# Side-chain chemistry at a nanobody interface with a FabA/FabZ dehydratase

The site considered here, on the beta-hydroxyacyl-(acyl-carrier-protein) dehydratase FabA/FabZ from Desulfovibrionaceae, poses a mixed chemical problem. Hydrophobic side chains lie among charged residues and polar backbone groups, so a binder must cover nonpolar surface while compensating any polar group it strips of water. The binder is a nanobody (VHH) of 119 residues. Nothing here is measured: all structures and effects on binding are a model's predictions.

Target sequence: MDLRNHIENSATTLESRDGAYTRSFCFKPDFPGFDGHFPDNPILPGVVQVLLGELSSLIGLSAEYPNKKFTLESVTRCKFLRPVKPDETLCLKFTIKAKELKYITICSLTVNGETAASYQLIFSPKADL

Starting nanobody: EVQLVESGGGVVQPGGSLRLSCAASGFTFSDSYMSWVRQAPGKGPEWVSSILSDGGLKLYADSVKGRFTISRDNSKNTLYLQMNSLRPEDTALYYCAKEAFGLSFQYYSSQGTLVTVSS

In silico complex, binder last:
């Protein structure tokens, strides 16, 4: 089972309210996404934290634009503000902005209301092939 | 034993380019998340860029976005950083590492590779 499947199996259903999307994750110590990072002190890697946003943003984009497919083009404004450890409930919140063929998700991850990471994901529609 | 050996640093003028390499051994490189971290004189470590194990996700600090490109060749166990449009504030000792979190990082290499950007 690859990392993306492990993430999806650990996630709550993506919910939408008042133009914002939310989803929660709780990773156990044996989650392969920790991958020896670090021995005896597992901390969720920053690149995995952004992957949570990408996977969840694609779900939200598919719900809002069901006849379009999307490719992640870039990530900007990445900040990592506190470590995320096993057994903590990680709450993702994002909004979607569509402007001139760019689809931007503005994402934050919190633990107990404290921001752990924030970033923006820029998507473009795929060509149909 | 895990080893990471950086190379490709040097002295360049502002606006110049350098390509850093990091040779990895002693672990399954293709399963690892990799990062570049830099430390300027008198400052703490600064995260620069990270890449997912399969290369499918690349992250950059805002200060380098659009100028730096991280990449990896899993068949050669090598991580790269292409640095374009270099500025004096990019002057630092650059380390590769398994994915760093936030502002703090542990290095597997004691040396790093020095990049100096000055006229």
């Amino acid at each position: 089972m690859d990392l993306r499947n492990h993430i999806e199996n650990s996630a709550t259903t993506l919910e939408s309210r008042d133009g914002a999307y939310t989803r929660s994750f709780c990773f156990k110590p044996d989650f392969p996404g920790f991958d020896g990072h670090f021995p005896d002190n597992p901390i969720l890697p920053g690149v995995v934290q952004v992957l949570l946003g990408e996977l969840s943003s694609l779900i939200g984009l598919s719900a809002e634009y069901p006849n379009k497919k999307f490719t992640l083009e870039s990530v900007t404004r990445c900040k990592f503000l506190r470590p995320v450890k096993p057994d903590e409930t990680l709450c993702l919140k994002f909004t979607i902005k569509a402007k001139e063929l760019k689809y931007i998700t503005i994402c934050s991850l919190t633990v107990n209301g404290e921001t752990a990471a924030s970033y923006q994901l820029i998507f473009s529609p795929k060509a149909d092939l | 034993e895990v080893q990471l050996v950086e190379s490709g640093g040097g002295v360049v003028q502002p606006g110049g380019s350098l390509r850093l390499s990091c040779a990895a051994s002693g672990f399954t490189f293709s399963d690892s998340y990799m990062s570049w971290v830099r430390q300027a004189p008198g400052k703490g470590p600064e995260w620069v860029s990270s890449i997912l194990s399969d290369g499918g996700l690349k992250l950059y600090a805002d200060s380098v976005k659009g100028r730096f490109t991280i990449s990896r060749d899993n068949s050669k166990n090598t991580l790269y950083l292409q640095m374009n449009s270099l500025r004096p504030e990019d002057t630092a000792l650059y380390y590769c590492a398994k994915e760093a979190f936030g502002l703090s990082f542990q290095y597997y290499s004691s040396q790093g590779t020095l990049v100096t950007v000055s006229s």

Numbering is sequential along each chain and follows no antibody scheme. At the start, the nanobody's Tyr33, Leu52, Leu57 and Leu59 gather around the target helix bearing Val47, while its Glu99 hydrogen-bonds to target backbone and its Phe101 rests against nearby loops. Each candidate makes one swap in the working design, the best design so far.

## 1. Aspartate 54 to lysine

In short, this swap likely weakens binding. The binder's Asp54 forms a salt bridge with target Arg4, whereas the lysine variant has no reliable modelled placement. Exchanging an attractive charge pair for two positive charges plausibly explains the loss, and Asp54 stays.

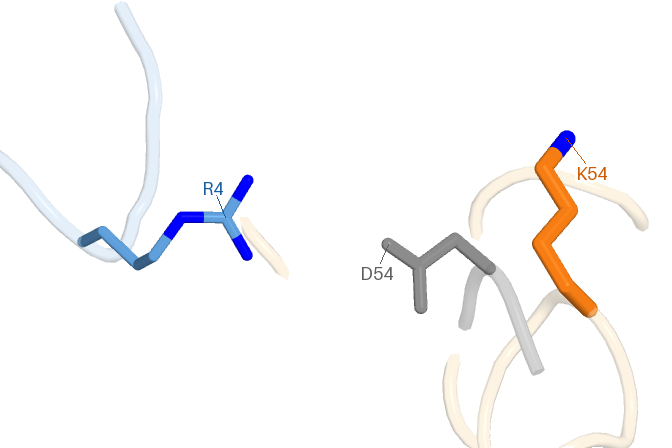
Aspartate 54 to lysine beside target Arg4, with the old side chain in gray, the new one in orange and the target in blue. In every panel, a dashed line is a polar contact in that particular model; the text counts only contacts that most of the models share.

## 2. Glycine 102 to glutamate

For the glutamate variant, predicted binding strength falls. The binder's Gly102 only grazes target Phe80, and after the swap the arrangement of the complex is uncertain. A larger, charged residue may be hard to accommodate beside that nonpolar ring, so glycine is retained.

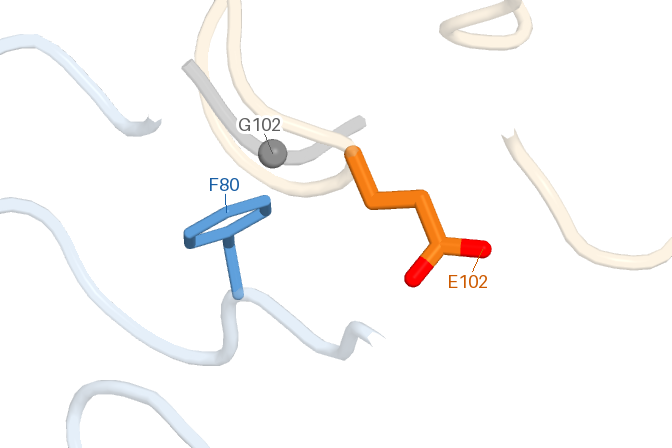
Glycine 102 to glutamate, with target Phe80.

## 3. Leucine 52 to tyrosine

Binding after this swap is predicted to be much weaker. The binder's Leu52 sits against Val47 and Leu51 of the target helix; with tyrosine, no dependable geometry emerges. The rigid ring may be too bulky, or its hydroxyl poorly suited to aliphatic neighbours. The candidate is dropped.

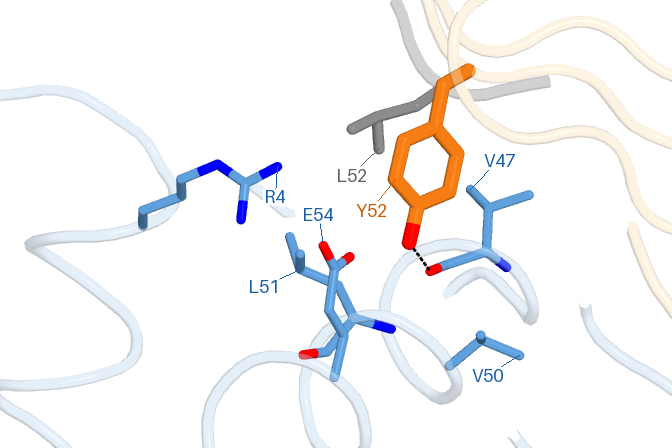
Leucine 52 to tyrosine, with target Arg4, Val47, Val50, Leu51 and Glu54.

## 4. Leucine 103 to glycine

The binder with this swap is a stronger predicted hit than the working design. Neither residue makes a lasting target contact, and two interactions disappear elsewhere: binder Trp47 against target Cys78, and the hydrogen bond from binder Asp62 to the backbone of target Arg77. The contacts therefore do not explain the gain, although glycine might let the loop settle more easily. Gly103 is carried forward.

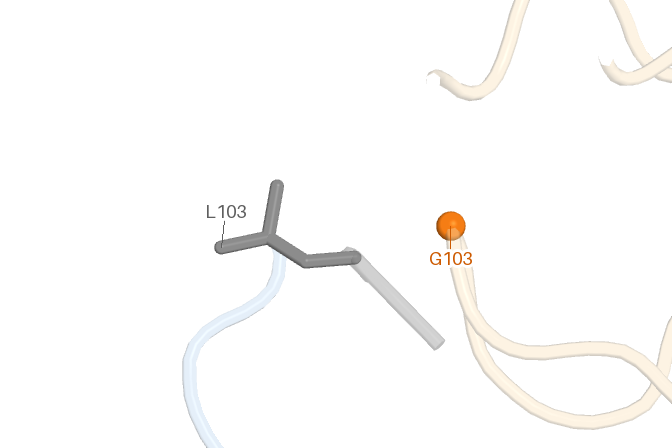
Leucine 103 to glycine, with the old binder laid onto the new pose and no target residue near enough to draw.

## 5. Leucine 52 to phenylalanine

The brief verdict on phenylalanine is that binding is likely much worse. Leucine's packing with target Val47 and Leu51 gives way to a complex that cannot be placed with confidence. Since phenylalanine lacks tyrosine's hydroxyl and also fares badly, aromatic size or shape is the likelier common cause. Leu52 remains.

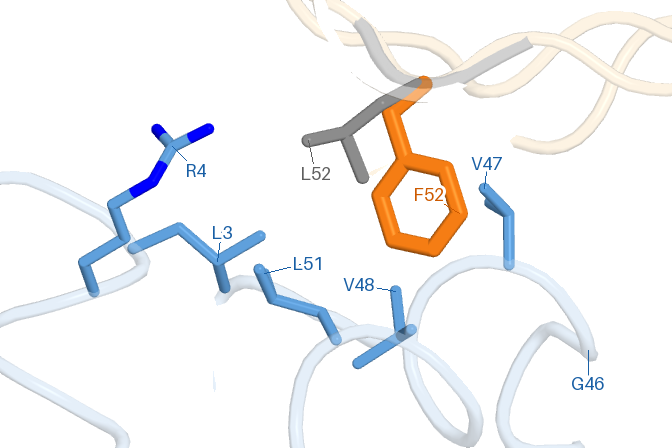
Leucine 52 to phenylalanine, laid onto the earlier design's pose, near target Leu3, Val47, Val48 and Leu51.

## 6. Aspartate 31 to arginine

For the arginine variant, computed binding strength grows greatly. The binder's Asp31 has no consistent partner, but Arg31 forms a salt bridge with Asp35 in a target loop. Binder Lys98 also gains contact with target His37. A long, positive side chain appears well suited to reaching a carboxylate that aspartate would tend to repel. Arg31 joins Gly103 in the working design.

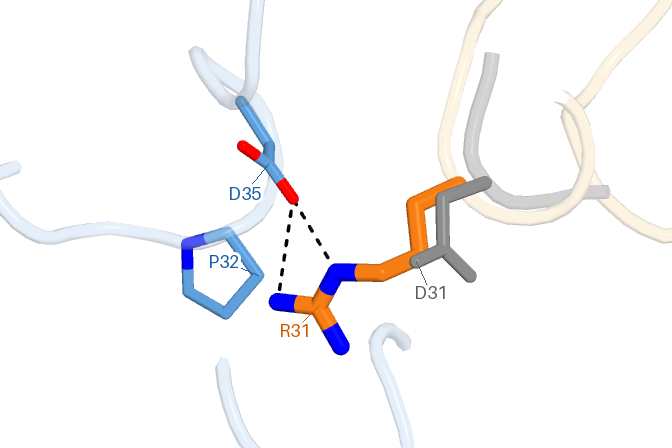
Aspartate 31 to arginine, with target Pro32 and Asp35.

## 7. Leucine 59 to tryptophan

Modelled binding after this swap is far weaker. The binder's Leu59 touches target Val47 and Val50 on the helix and Val75 on a strand, while the tryptophan variant yields no trustworthy pose. An indole ring probably overfills the space among these valines, and the swap is discarded.

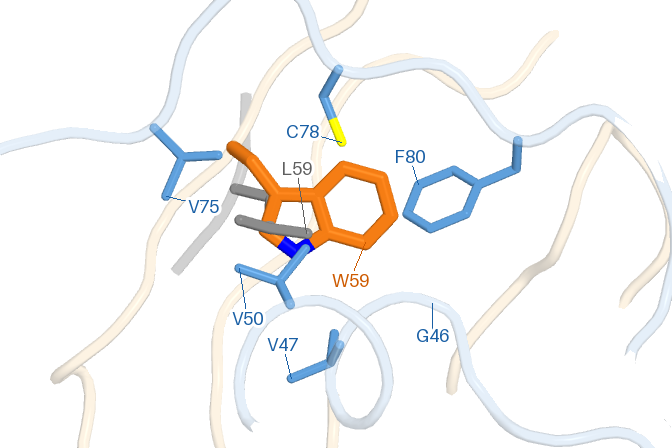
Leucine 59 to tryptophan, with target Val47, Val50, Val75, Cys78 and Phe80.

## 8. Leucine 59 to aspartate

With aspartate here, the binder is expected to be a much weaker hit than the working design. Its placement is again unresolved, so no new contacts can be assigned. Aspartate would presumably give up leucine's packing and bury a charge among the three target valines. Together, the two swaps suggest a need for both moderate size and nonpolar character. Leu59 is kept.

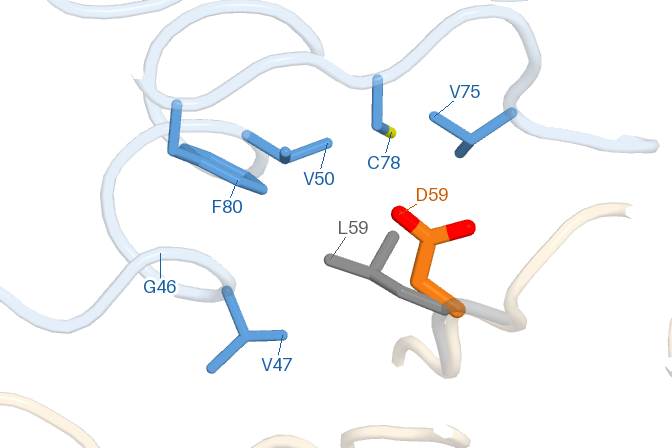
Leucine 59 to aspartate, laid onto the earlier design's pose, near target Val47, Val50 and Val75.

## 9. Tyrosine 33 to valine

Put briefly, valine likely makes binding much worse. In the working design, Tyr33 spans target Leu3, Gly33, His37, Pro45, Val47 and Val48. Valine keeps the hydrogen bond from its backbone to target His37 but packs against only Pro45 and Val47. Binder Lys98 also loses its packing with target His37 and Phe38, and binder Glu99 its hydrogen bond to the target Val47 backbone. The large ring seems both to fill space and to steady its neighbours, and it stays.

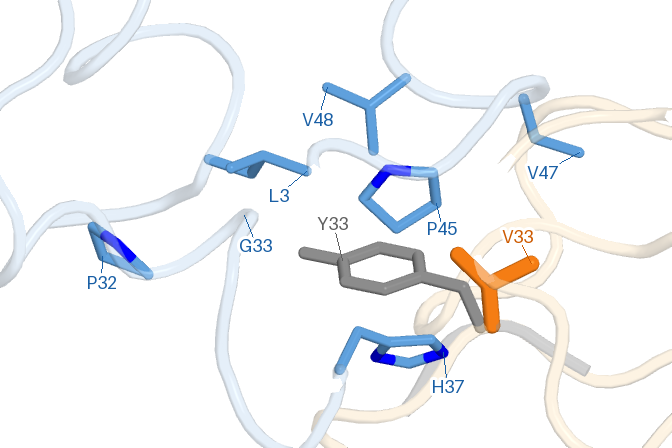
Tyrosine 33 to valine, with target Leu3, Gly33, His37, Pro45, Val47 and Val48.

## 10. Serine 53 to aspartate

For this variant, the predicted strength of binding rises. Neither serine nor aspartate holds a steady contact with the target, leaving the improvement without a direct explanation. An influence on the flanking binder residues Leu52 and Asp54 is possible but speculative. Asp53 enters the working design.

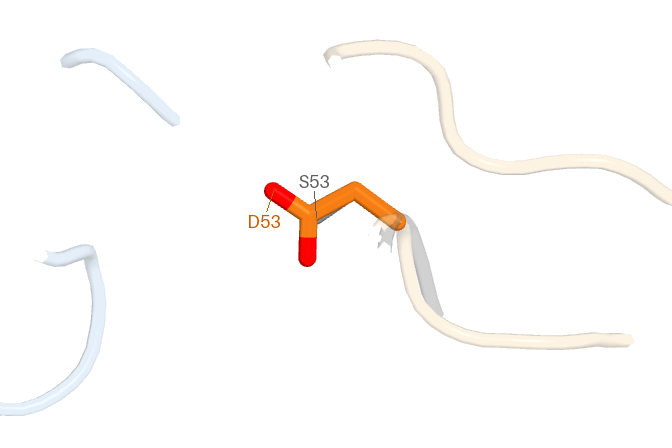
Serine 53 to aspartate, with no target residue close enough to show.

## 11. Glutamate 99 to serine

Binding after the swap to serine is computed to be much weaker. The binder's Glu99 lies against target Pro45, Gly46 and Val47 and hydrogen-bonds to the backbone of the last two. Serine retains only the bond from its own backbone to target His37, and binder Lys98 no longer packs with target His37 and Phe38. Backbone NH groups at the start of a helix are good partners for a carboxylate, and serine is probably too short to reach them. Glu99 is retained.

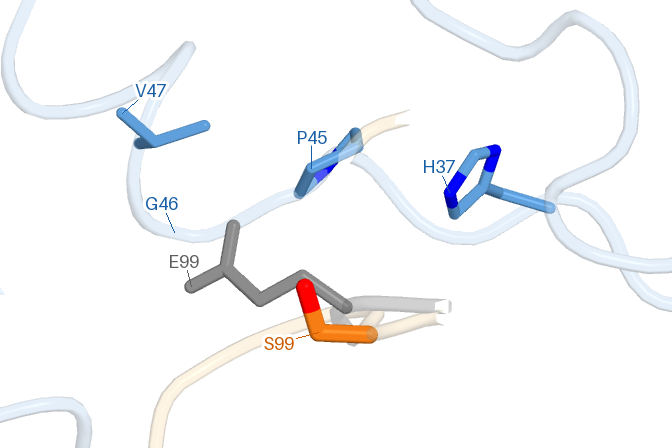
Glutamate 99 to serine, with target His37, Pro45, Gly46 and Val47.

## 12. Phenylalanine 101 to glutamate

The binder carrying this glutamate is a far weaker predicted hit than the working design. Its Phe101 ring covers target Ile43, Phe80, Arg82 and Pro83, whereas glutamate meets only Gly46 and Phe80. Also lost are binder Lys98's packing with target His37 and Phe38 and the backbone hydrogen bond between binder Ala100 and target Gly46. Despite the arginine, this patch appears to prefer a broad nonpolar face, so Phe101 stays.

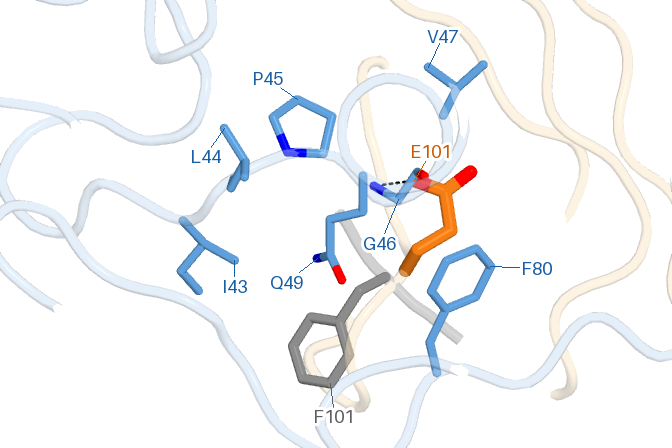
Phenylalanine 101 to glutamate, with target Ile43, Pro45, Gly46, Gln49 and Phe80.

## 13. Arginine 31 to aspartate

In brief, this reversal likely leaves binding much worse. The salt bridge to target Asp35 is replaced by a marginal contact between two acidic residues. This supports charge pairing as the source of the earlier gain, and Arg31 is kept.

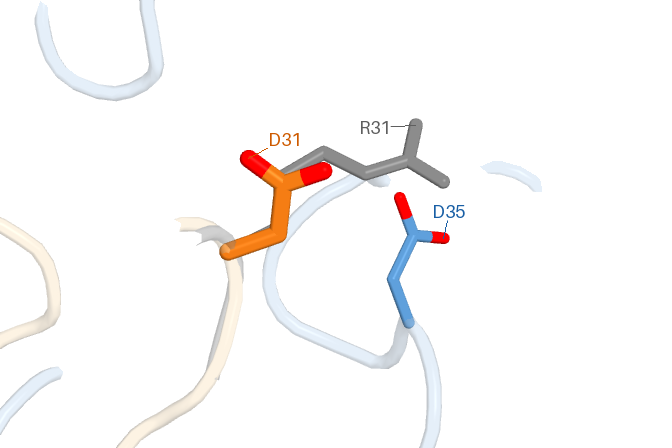
Arginine 31 to aspartate, with target Asp35.

## 14. Phenylalanine 101 to valine

For the valine variant, expected binding strength shrinks. Valine contacts target Gly46 and Phe80, giving up the ring's reach to Ile43, Arg82 and Pro83. Glutamate has the same two partners yet costs more, which suggests that staying nonpolar helps but cannot replace the ring's area. The working design is unchanged.

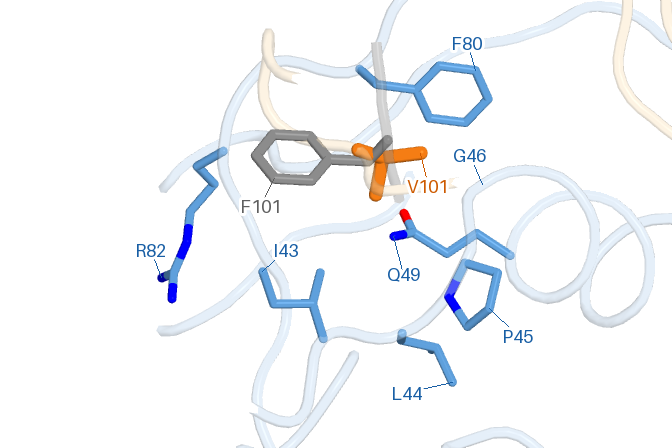
Phenylalanine 101 to valine, with target Ile43, Gly46, Phe80 and Arg82.

## 15. Arginine 31 to phenylalanine

Predicted binding after this swap is much weaker. Phenylalanine cannot form the salt bridge to target Asp35 and finds no stable contact instead, while binder Glu99 loses its packing against target Val47. Bulk alone therefore seems no substitute for positive charge, and Arg31 remains.

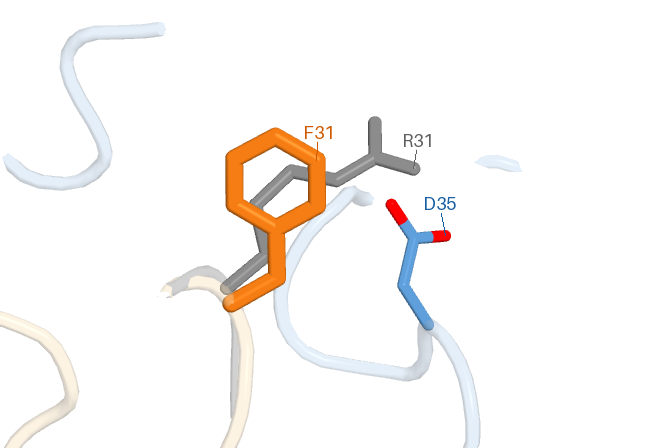
Arginine 31 to phenylalanine, with target Asp35.

## 16. Glycine 56 to serine

The binder with serine is predicted to be a hit comparable to the working design. Its Gly56 just brushes target Arg4, whereas Ser56 hydrogen-bonds to it. The new bond may merely replace bonds to water, giving little net benefit. The swap is not adopted.

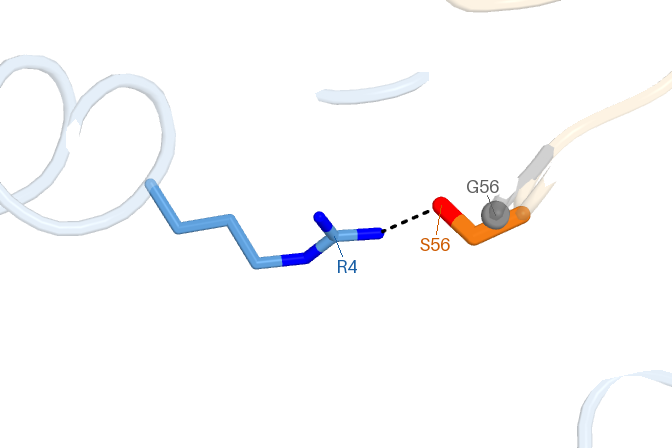
Glycine 56 to serine, with target Arg4.

## The resulting design

The best design combines aspartate 31 to arginine, serine 53 to aspartate and leucine 103 to glycine. It is predicted to bind far better than the starting nanobody, and its interface is modelled with confidence.

Final sequence: EVQLVESGGGVVQPGGSLRLSCAASGFTFSRSYMSWVRQAPGKGPEWVSSILDDGGLKLYADSVKGRFTISRDNSKNTLYLQMNSLRPEDTALYYCAKEAFGGSFQYYSSQGTLVTVSS

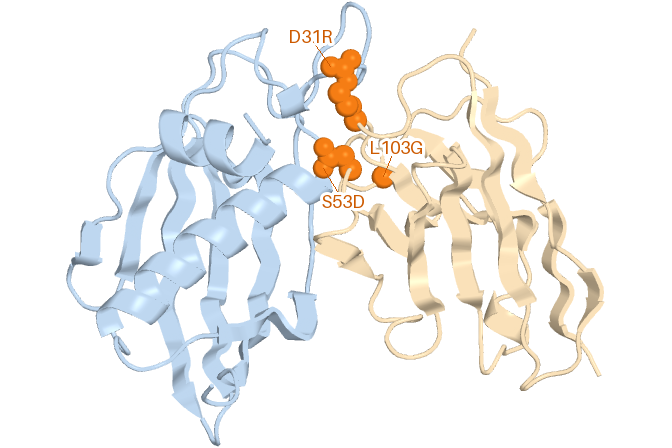
The final complex, with the target in pale blue, the binder in pale orange and the side chains that differ from the start as orange spheres.

## What the target asks of a binder

The predictions favour a closely fitted hydrophobic centre: leucines at binder positions 52 and 59 against the target helix, with the broad rings of Tyr33 and Phe101 covering neighbouring surface. They also favour three polar anchors, pairing binder Arg31 with target Asp35, binder Asp54 with target Arg4, and binder Glu99 with the backbone of target Gly46 and Val47. The binder's Asp53 and Gly103 help without steady contacts. Its Leu57, Lys65, Lys98, Ala100 and Gln106 also meet the target, but their preferences are untested.

On the binder, the predictions argue against aromatic bulk at 52 or 59, negative charge at 59 or 101, shortened side chains at 33, 99 or 101, and loss of the complementary charge at 31 or 54. Overall, they favour side chains matched in size and charge to their surroundings over the simple addition of contacts.